Engineer: The target is a DUF1508 domain-containing protein from Actinomycetes.

Target sequence: MAAKFEIYNDAKGEFRFRLKAGNGEVVATGESYKTKSGVINGVDAVKRAAAEAEIDDKTDEKANA

Starting antibody Fv, numbered sequentially along each chain: VH: QVKLVESGGGVVQPGRSLRLSCEASGFTFSKYLMHWVRQAPGKGLEWVAVIYPSPSIKYYADSVKGRFTISRDNSKNTVFMQMDSLRAEDTAVYYCHREPPDYDDDPDYWGQGTLVTVSS VL: DIQMTQSPSTLSASVGDRVTITCRASQFIYSFLAWYQQKPGKAPKLLIYKASNLQSGVPSRFSGSGSETHFTLTISSLQPDDVATYYCQEDYSTKLTFGQGTKVEIK

Predicted complex (target, then binder):
Amino acid sequence: MAAKFEIYNDAKGEFRFRLKAGNGEVVATGESYKTKSGVINGVDAVKRAAAEAEIDDKTDEKANA
Amino acid sequence: QVKLVESGGGVVQPGRSLRLSCEASGFTFSKYLMHWVRQAPGKGLEWVAVIYPSPSIKYYADSVKGRFTISRDNSKNTVFMQMDSLRAEDTAVYYCHREPPDYDDDPDYWGQGTLVTVSS
Amino acid sequence: DIQMTQSPSTLSASVGDRVTITCRASQFIYSFLAWYQQKPGKAPKLLIYKASNLQSGVPSRFSGSGSETHFTLTISSLQPDDVATYYCQEDYSTKLTFGQGTKVEIK
Repeated sequence: MAAKFEIYNDAKGEFRFRLKAGNGEVVATGESYKTKSGVINGVDAVKRAAAEAEIDDKTDEKANA
Repeated sequence: QVKLVESGGGVVQPGRSLRLSCEASGFTFSKYLMHWVRQAPGKGLEWVAVIYPSPSIKYYADSVKGRFTISRDNSKNTVFMQMDSLRAEDTAVYYCHREPPDYDDDPDYWGQGTLVTVSS
Repeated sequence: DIQMTQSPSTLSASVGDRVTITCRASQFIYSFLAWYQQKPGKAPKLLIYKASNLQSGVPSRFSGSGSETHFTLTISSLQPDDVATYYCQEDYSTKLTFGQGTKVEIK
């Protein structure tokens, strides 16, 4: 089955998304949005950013370099 | 000084086409959802279509789906609606409406409307 | 699809009266409901968003309440300037359905 973004309401009624892989496993979740259009914009932003994003590993930075 | 100006309305026969335009100024147009809302003479408001900042994201009312196409040109600060296979029941004033990203931060804005009359 | 049903269709009241308009959604929409005012020949004007929040610049005699499927718009003391048609609109779905409207008149 194809991967998908699911949009749903949380307990407060705000909008959230989760990304499911083809096997149904949840691989990412978003923060809450106050509007339907907000969460749809958020999903679009993830799709665009993910296509170009590089891994920037902040766990290797020295505190006092 | 937000301003929305619709144009392209007129009188056409059933089965014909019209293209509406809404020219925007006074804000960063590319960041906003834009809507078309219509009102038949003496009737209530009917939501018609929306287009997102990403122009491939669009939704339509069932009454116009397959006949109307919303689009936008962010370089021209303009939203369009191509209306094909027009019917008498499409007769209405068509309003351009800017959806704020968060009602708390921005006012609600509408254009003056443009009249479309579909009659034989 | 979500259907929005307003009542009454027409309301006639005196200046100073308390006016209540109701809106019922055909399904659960949490508090994603707006109220609009429209005067003849003019574009609609937003009054209330998220069921109960007063839009900036709207007189405090307007208030909204309700959640889930049942919502009300109240004008605490009707003024001549409030003669208009009022619409509820759900903004829970992508289709943003309007109610059929309530015309408010002065006796």

Analyst: All structures and binding effects here are computed, and none has been tested experimentally.

Engineer: What does the first step, heavy-chain Y52V + I57V with light-chain K50N, do?

Analyst: In CDR-H2, Tyr52 lies against the target's helical Ser37, Ile40 and Asn41, and Ile57 against Ile40 and Asp44. Light-chain Lys50 grazes target Lys34. The variant is inferior by the score, with no reliable pose. Two smaller side chains may cover the helix less well.

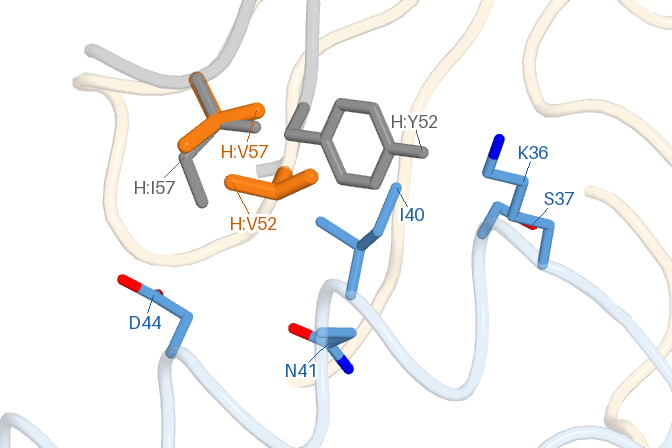
Heavy-chain Y52V + I57V near target Ser37, Ile40, Asn41 and Asp44, with old side chains gray, new ones orange and target residues blue. Here and below, any dashes link polar atoms that lie close in one sampled model; a bond that most other predictions lack is treated as absent in the text.

Engineer: What about heavy-chain Y52G + Y59E?

Analyst: Both tyrosines touch target Ile40. By the score this is inferior, and its placement is uncertain. Removing both rings and adding a charge plausibly deprives Ile40 of nonpolar partners.

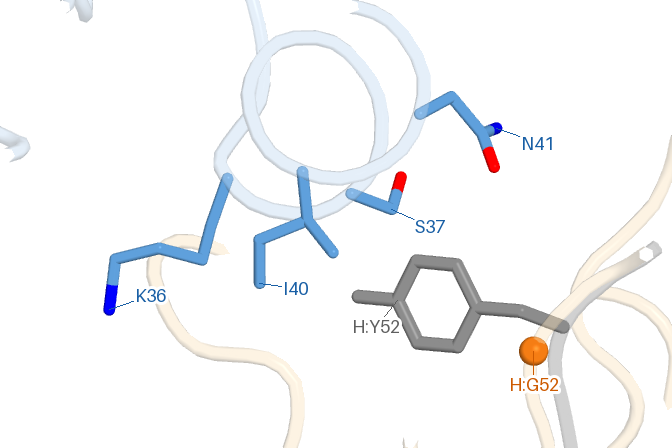
Heavy-chain Y52G, laid onto the parent's pose, near target Ser37, Ile40 and Asn41.

Engineer: And heavy-chain L33Y with light-chain Y30Q + K50E?

Analyst: Leu33 in CDR-H1 meets target Ser37, Tyr30 in CDR-L1 rests on the strand residues Asn9 and Gly13, and Lys50 skims Lys34. The result is inferior by the score. No dependable pose emerges, so crowding at 33 and the lost ring at 30 are only possible causes.

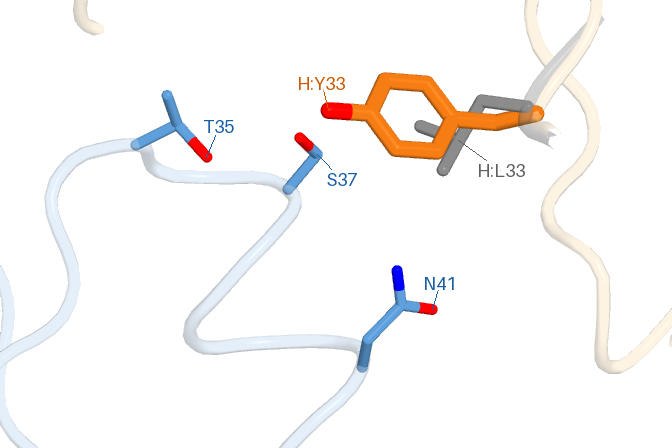
Heavy-chain L33Y, laid onto the parent's pose, near target Thr35, Ser37 and Asn41.

Engineer: How does heavy-chain L33E + E99T with light-chain Y30L fare?

Analyst: Leu33 touches target Ser37, Glu99 in CDR-H3 hydrogen-bonds to it, and Tyr30 covers Asn9 and Gly13. This combination is inferior by the score and has no settled placement. Threonine may be too short to reach Ser37, though any of the three could be responsible.

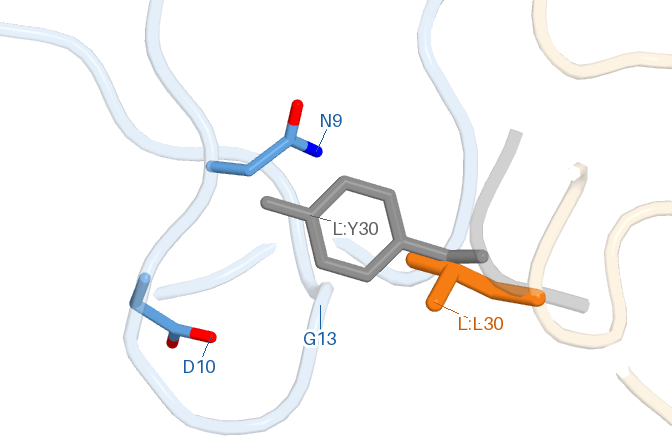
Light-chain Y30L beside target Asn9, Asp10 and Gly13.

Engineer: And heavy-chain L33V alone?

Analyst: It shortens the leucine lying against target Ser37. The variant is superior by the score and becomes the parent sequence. Valine only brushes Ser37 and Asn41, so the gain may come from giving the helix room.

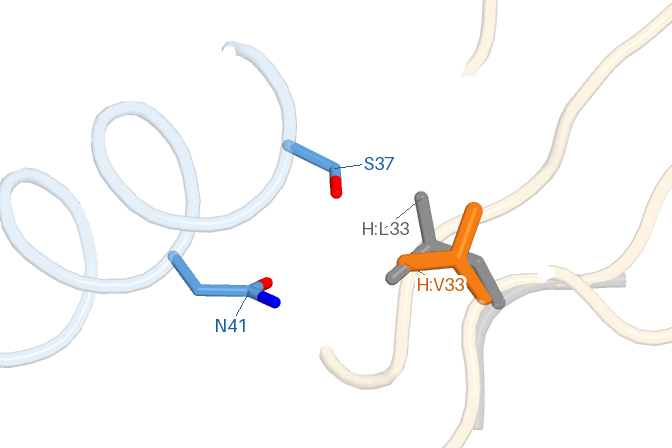
Heavy-chain L33V beside target Ser37 and Asn41.

Engineer: What happens with heavy-chain Y52R + P101L?

Analyst: Tyr52 covers target Ser37, Ile40 and Asn41, while Pro101 in CDR-H3 lightly touches Thr35. The pair is far inferior by the score, without a trustworthy pose. A flexible, charged arginine may be a poor substitute for the ring, and losing proline could loosen the loop.

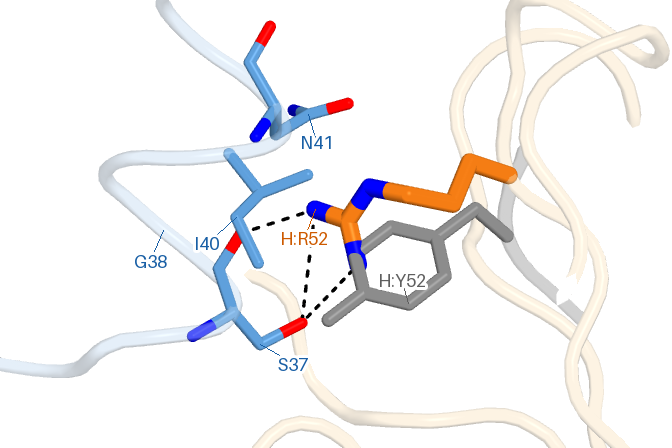
Heavy-chain Y52R near target Ser37, Ile40 and Asn41.

Engineer: Next is heavy-chain S54N with light-chain F32Y.

Analyst: Ser54 in CDR-H2 hydrogen-bonds to target Arg48, and Phe32 in CDR-L1 sits against Gly13 and Phe15. By the score this is superior, and both substitutions enter the parent sequence. Asn54 keeps the Arg48 bond and also touches and hydrogen-bonds to Asp44. Tyr32 retains the ring contacts and bonds to the Gly13 backbone. Each seems to add a polar partner without sacrificing one, but their contributions cannot be separated.

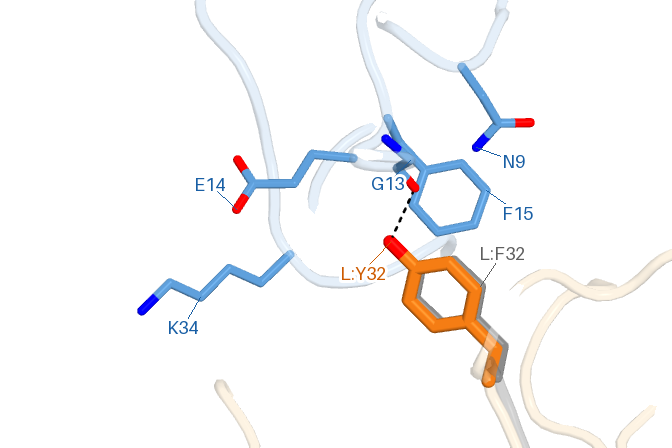
Light-chain F32Y beside target Gly13, Glu14 and Phe15.

Engineer: What of heavy-chain E99V with light-chain Y30G?

Analyst: Glu99 bonds to target Ser37, and Tyr30 lies over Asn9 and Gly13. The variant is far inferior by the score, and its pose is unresolved. Valine's side chain cannot hydrogen-bond and glycine has no ring, so both helix and strand probably lose support.

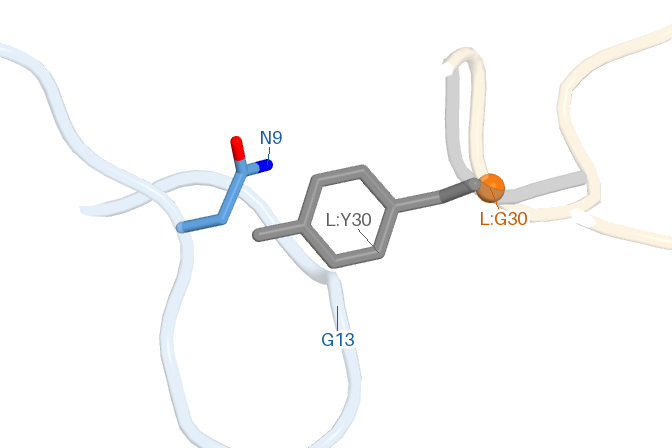
Light-chain Y30G near target Asn9 and Gly13.

Engineer: And heavy-chain D102G with light-chain Y30F?

Analyst: Asp102 in CDR-H3 contacts Lys34 in a target loop, and Tyr30 contacts Asn9 and Gly13. The result is about level by the score, so the parent sequence stays. Gly102 just grazes Lys34 and Thr35, while Phe30 preserves both strand contacts. That suggests the ring at 30 matters more than its hydroxyl.

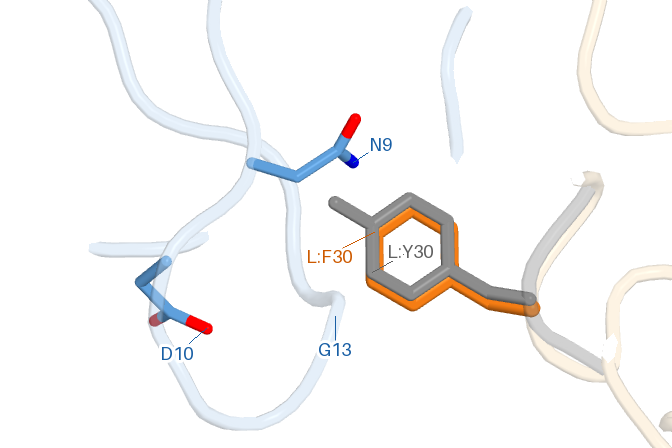
Light-chain Y30F beside target Asn9, Asp10 and Gly13.

Engineer: How about heavy-chain P53L + Y103L with light-chain Y92N?

Analyst: Pro53 touches target Asn41, and Tyr103 has no persistent contact. Tyr92 in CDR-L3 rests against Asn9 and Phe15, hydrogen-bonds to Asn9, and bonds through its backbone to Lys36. By the score this is far inferior. Asn92 keeps only the backbone bond. Leu53 still meets Asn41 and Leu103 stays uninvolved, while heavy-chain Tyr52 trades its Asn41 contact for a bond to Ser37. The lost strand contacts are a likely contributor.

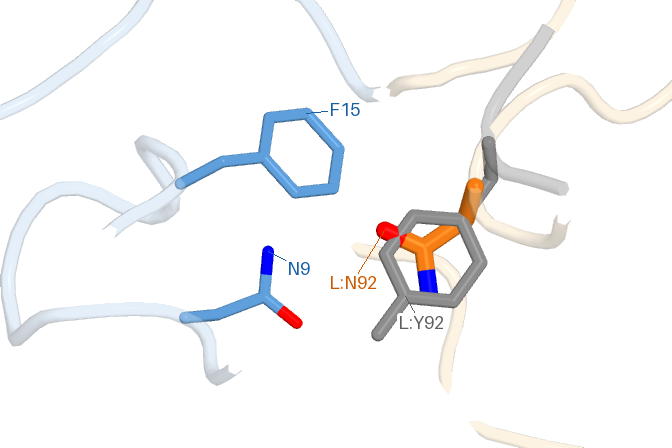
Light-chain Y92N near target Asn9 and Phe15.

Engineer: What does light-chain Y92W + S93Y give?

Analyst: Tyr92 engages target Asn9, Phe15 and Lys36, and Ser93 skims Lys36. This pair is far inferior by the score, with no credible placement. Two enlarged neighbors may overfill the space, and tryptophan lacks tyrosine's hydroxyl.

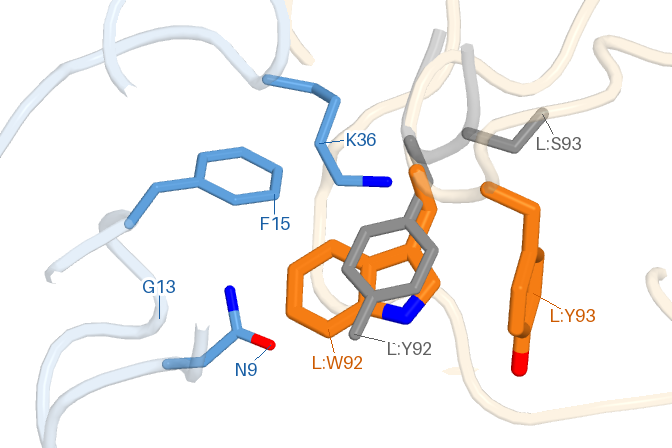
Light-chain Y92W + S93Y near target Asn9, Phe15 and Lys36.

Engineer: And heavy-chain Y52K + I57K + Y103W?

Analyst: Tyr52 and Ile57 share target Ile40 and its helical neighbors, while Tyr103 makes no lasting contact. The variant is far inferior by the score, and its position is doubtful. Two lysines probably suit Ile40 poorly, even with acidic Asp44 nearby.

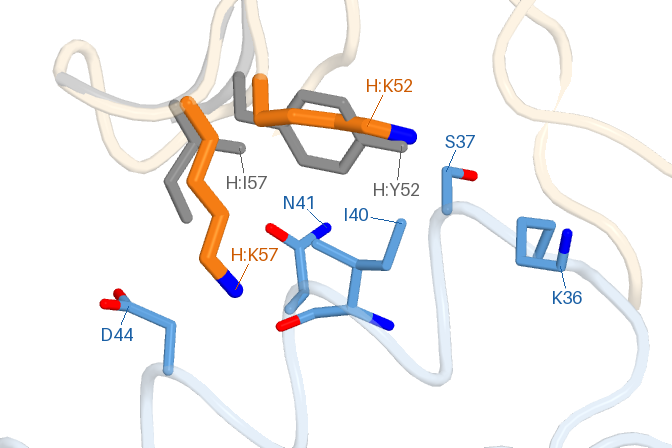
Heavy-chain Y52K + I57K, laid onto the parent's pose, near target Ser37, Ile40 and Asp44.

Engineer: What about heavy-chain E99A by itself?

Analyst: Glu99 supplies a hydrogen bond to target Ser37. By the score, alanine is inferior and makes no stable contact. Elsewhere in the heavy chain, Asp102 picks up a bond to Ser37, Tyr59 gains contact with Ile40, and Pro53 leaves Asn41. This rearrangement apparently fails to replace the glutamate, whose value a lone substitution now supports.

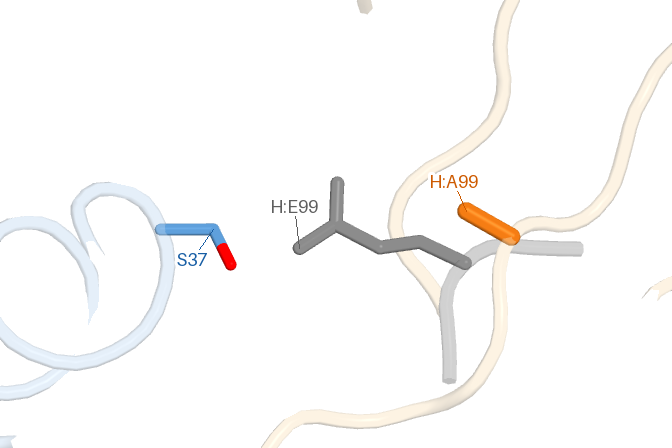
Heavy-chain E99A near target Ser37.

Engineer: How does heavy-chain Y52F with light-chain L33V + D91V compare?

Analyst: Tyr52 lies along target Ser37, Ile40 and Asn41, and neither light-chain residue steadily touches the target. The trio is superior by the score and joins the parent sequence. Phe52 keeps all three contacts, so the hydroxyl looks dispensable, and both valines remain out of steady contact. At target Lys36, light-chain Thr94 gains a contact and Tyr92 loses its backbone bond. These contacts do not clearly explain the gain.

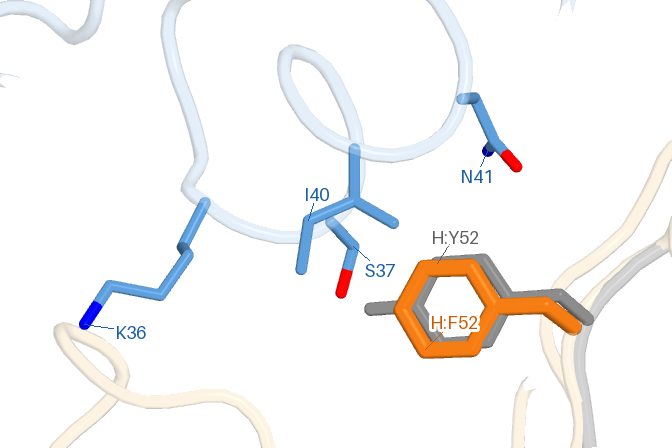
Heavy-chain Y52F beside target Ser37, Ile40 and Asn41.

Engineer: And light-chain Y92L alone?

Analyst: Tyr92 bonds to target Asn9 and lies against both Asn9 and Phe15. The substitution is inferior by the score. Leucine keeps Phe15 but loses Asn9 entirely, suggesting that hydrophobic contact alone is insufficient here.

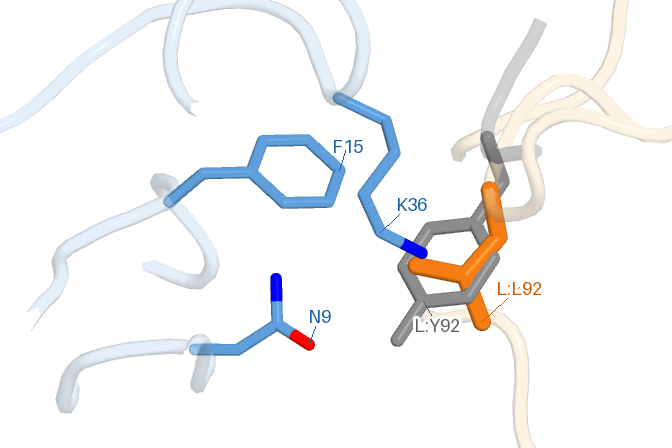
Light-chain Y92L near target Asn9 and Phe15.

Engineer: What about heavy-chain P53Y with light-chain Y92R?

Analyst: Pro53 meets target Asn41, and Tyr92 spans Asn9 and Phe15. By the score this is far inferior. Tyr53 still touches Asn41, and Arg92 bonds to Asn9 and touches Phe15, though it no longer rests against Asn9. Light-chain Lys50 even loses its like-charge approach to target Lys34. The contacts explain little of so large a drop; the lost ring or an altered CDR-H2 shape may contribute.

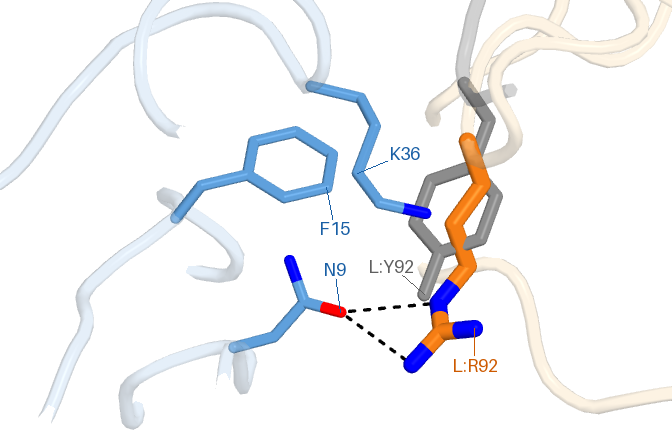
Light-chain Y92R near target Asn9, Phe15 and Lys36.

Engineer: Which design is best overall?

Analyst: The one carrying heavy-chain L33V + Y52F + S54N and light-chain F32Y + L33V + D91V. It is far superior to the start by the score, and its predicted interface is moderately confident.

Final sequence: VH: QVKLVESGGGVVQPGRSLRLSCEASGFTFSKYVMHWVRQAPGKGLEWVAVIFPNPSIKYYADSVKGRFTISRDNSKNTVFMQMDSLRAEDTAVYYCHREPPDYDDDPDYWGQGTLVTVSS VL: DIQMTQSPSTLSASVGDRVTITCRASQFIYSYVAWYQQKPGKAPKLLIYKASNLQSGVPSRFSGSGSETHFTLTISSLQPDDVATYYCQEVYSTKLTFGQGTKVEIK

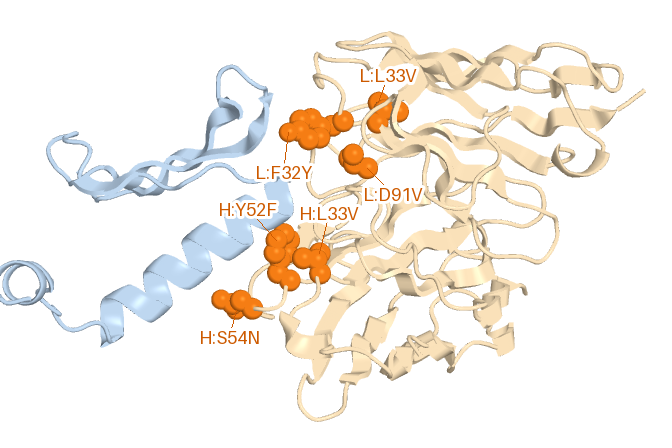
The final complex, with the target pale blue, the binder pale orange and side chains differing from the start as orange spheres.

Engineer: What does this target want from a binder?

Analyst: Along the target helix, the predictions favor a heavy chain with an aromatic ring at 52 and nonpolar Ile57 around Ile40, Pro53 against Asn41, and a compact valine at 33. Polar partners complete that patch: Glu99 for Ser37 and Asn54 for Asp44.

On the target strands, they favor light-chain rings: tyrosine or phenylalanine at 30 over Asn9 and Gly13, Tyr32 bonding to the Gly13 backbone, and Tyr92 combining an Asn9 hydrogen bond with contact to Phe15.

They disfavor shortening heavy-chain Glu99 or swapping light-chain Tyr92 for leucine. On weaker evidence from combined substitutions, they also argue against small or charged residues around target Ile40, losing the light-chain ring at 30, replacing heavy-chain Pro53, and adding bulk at light-chain 92 and 93.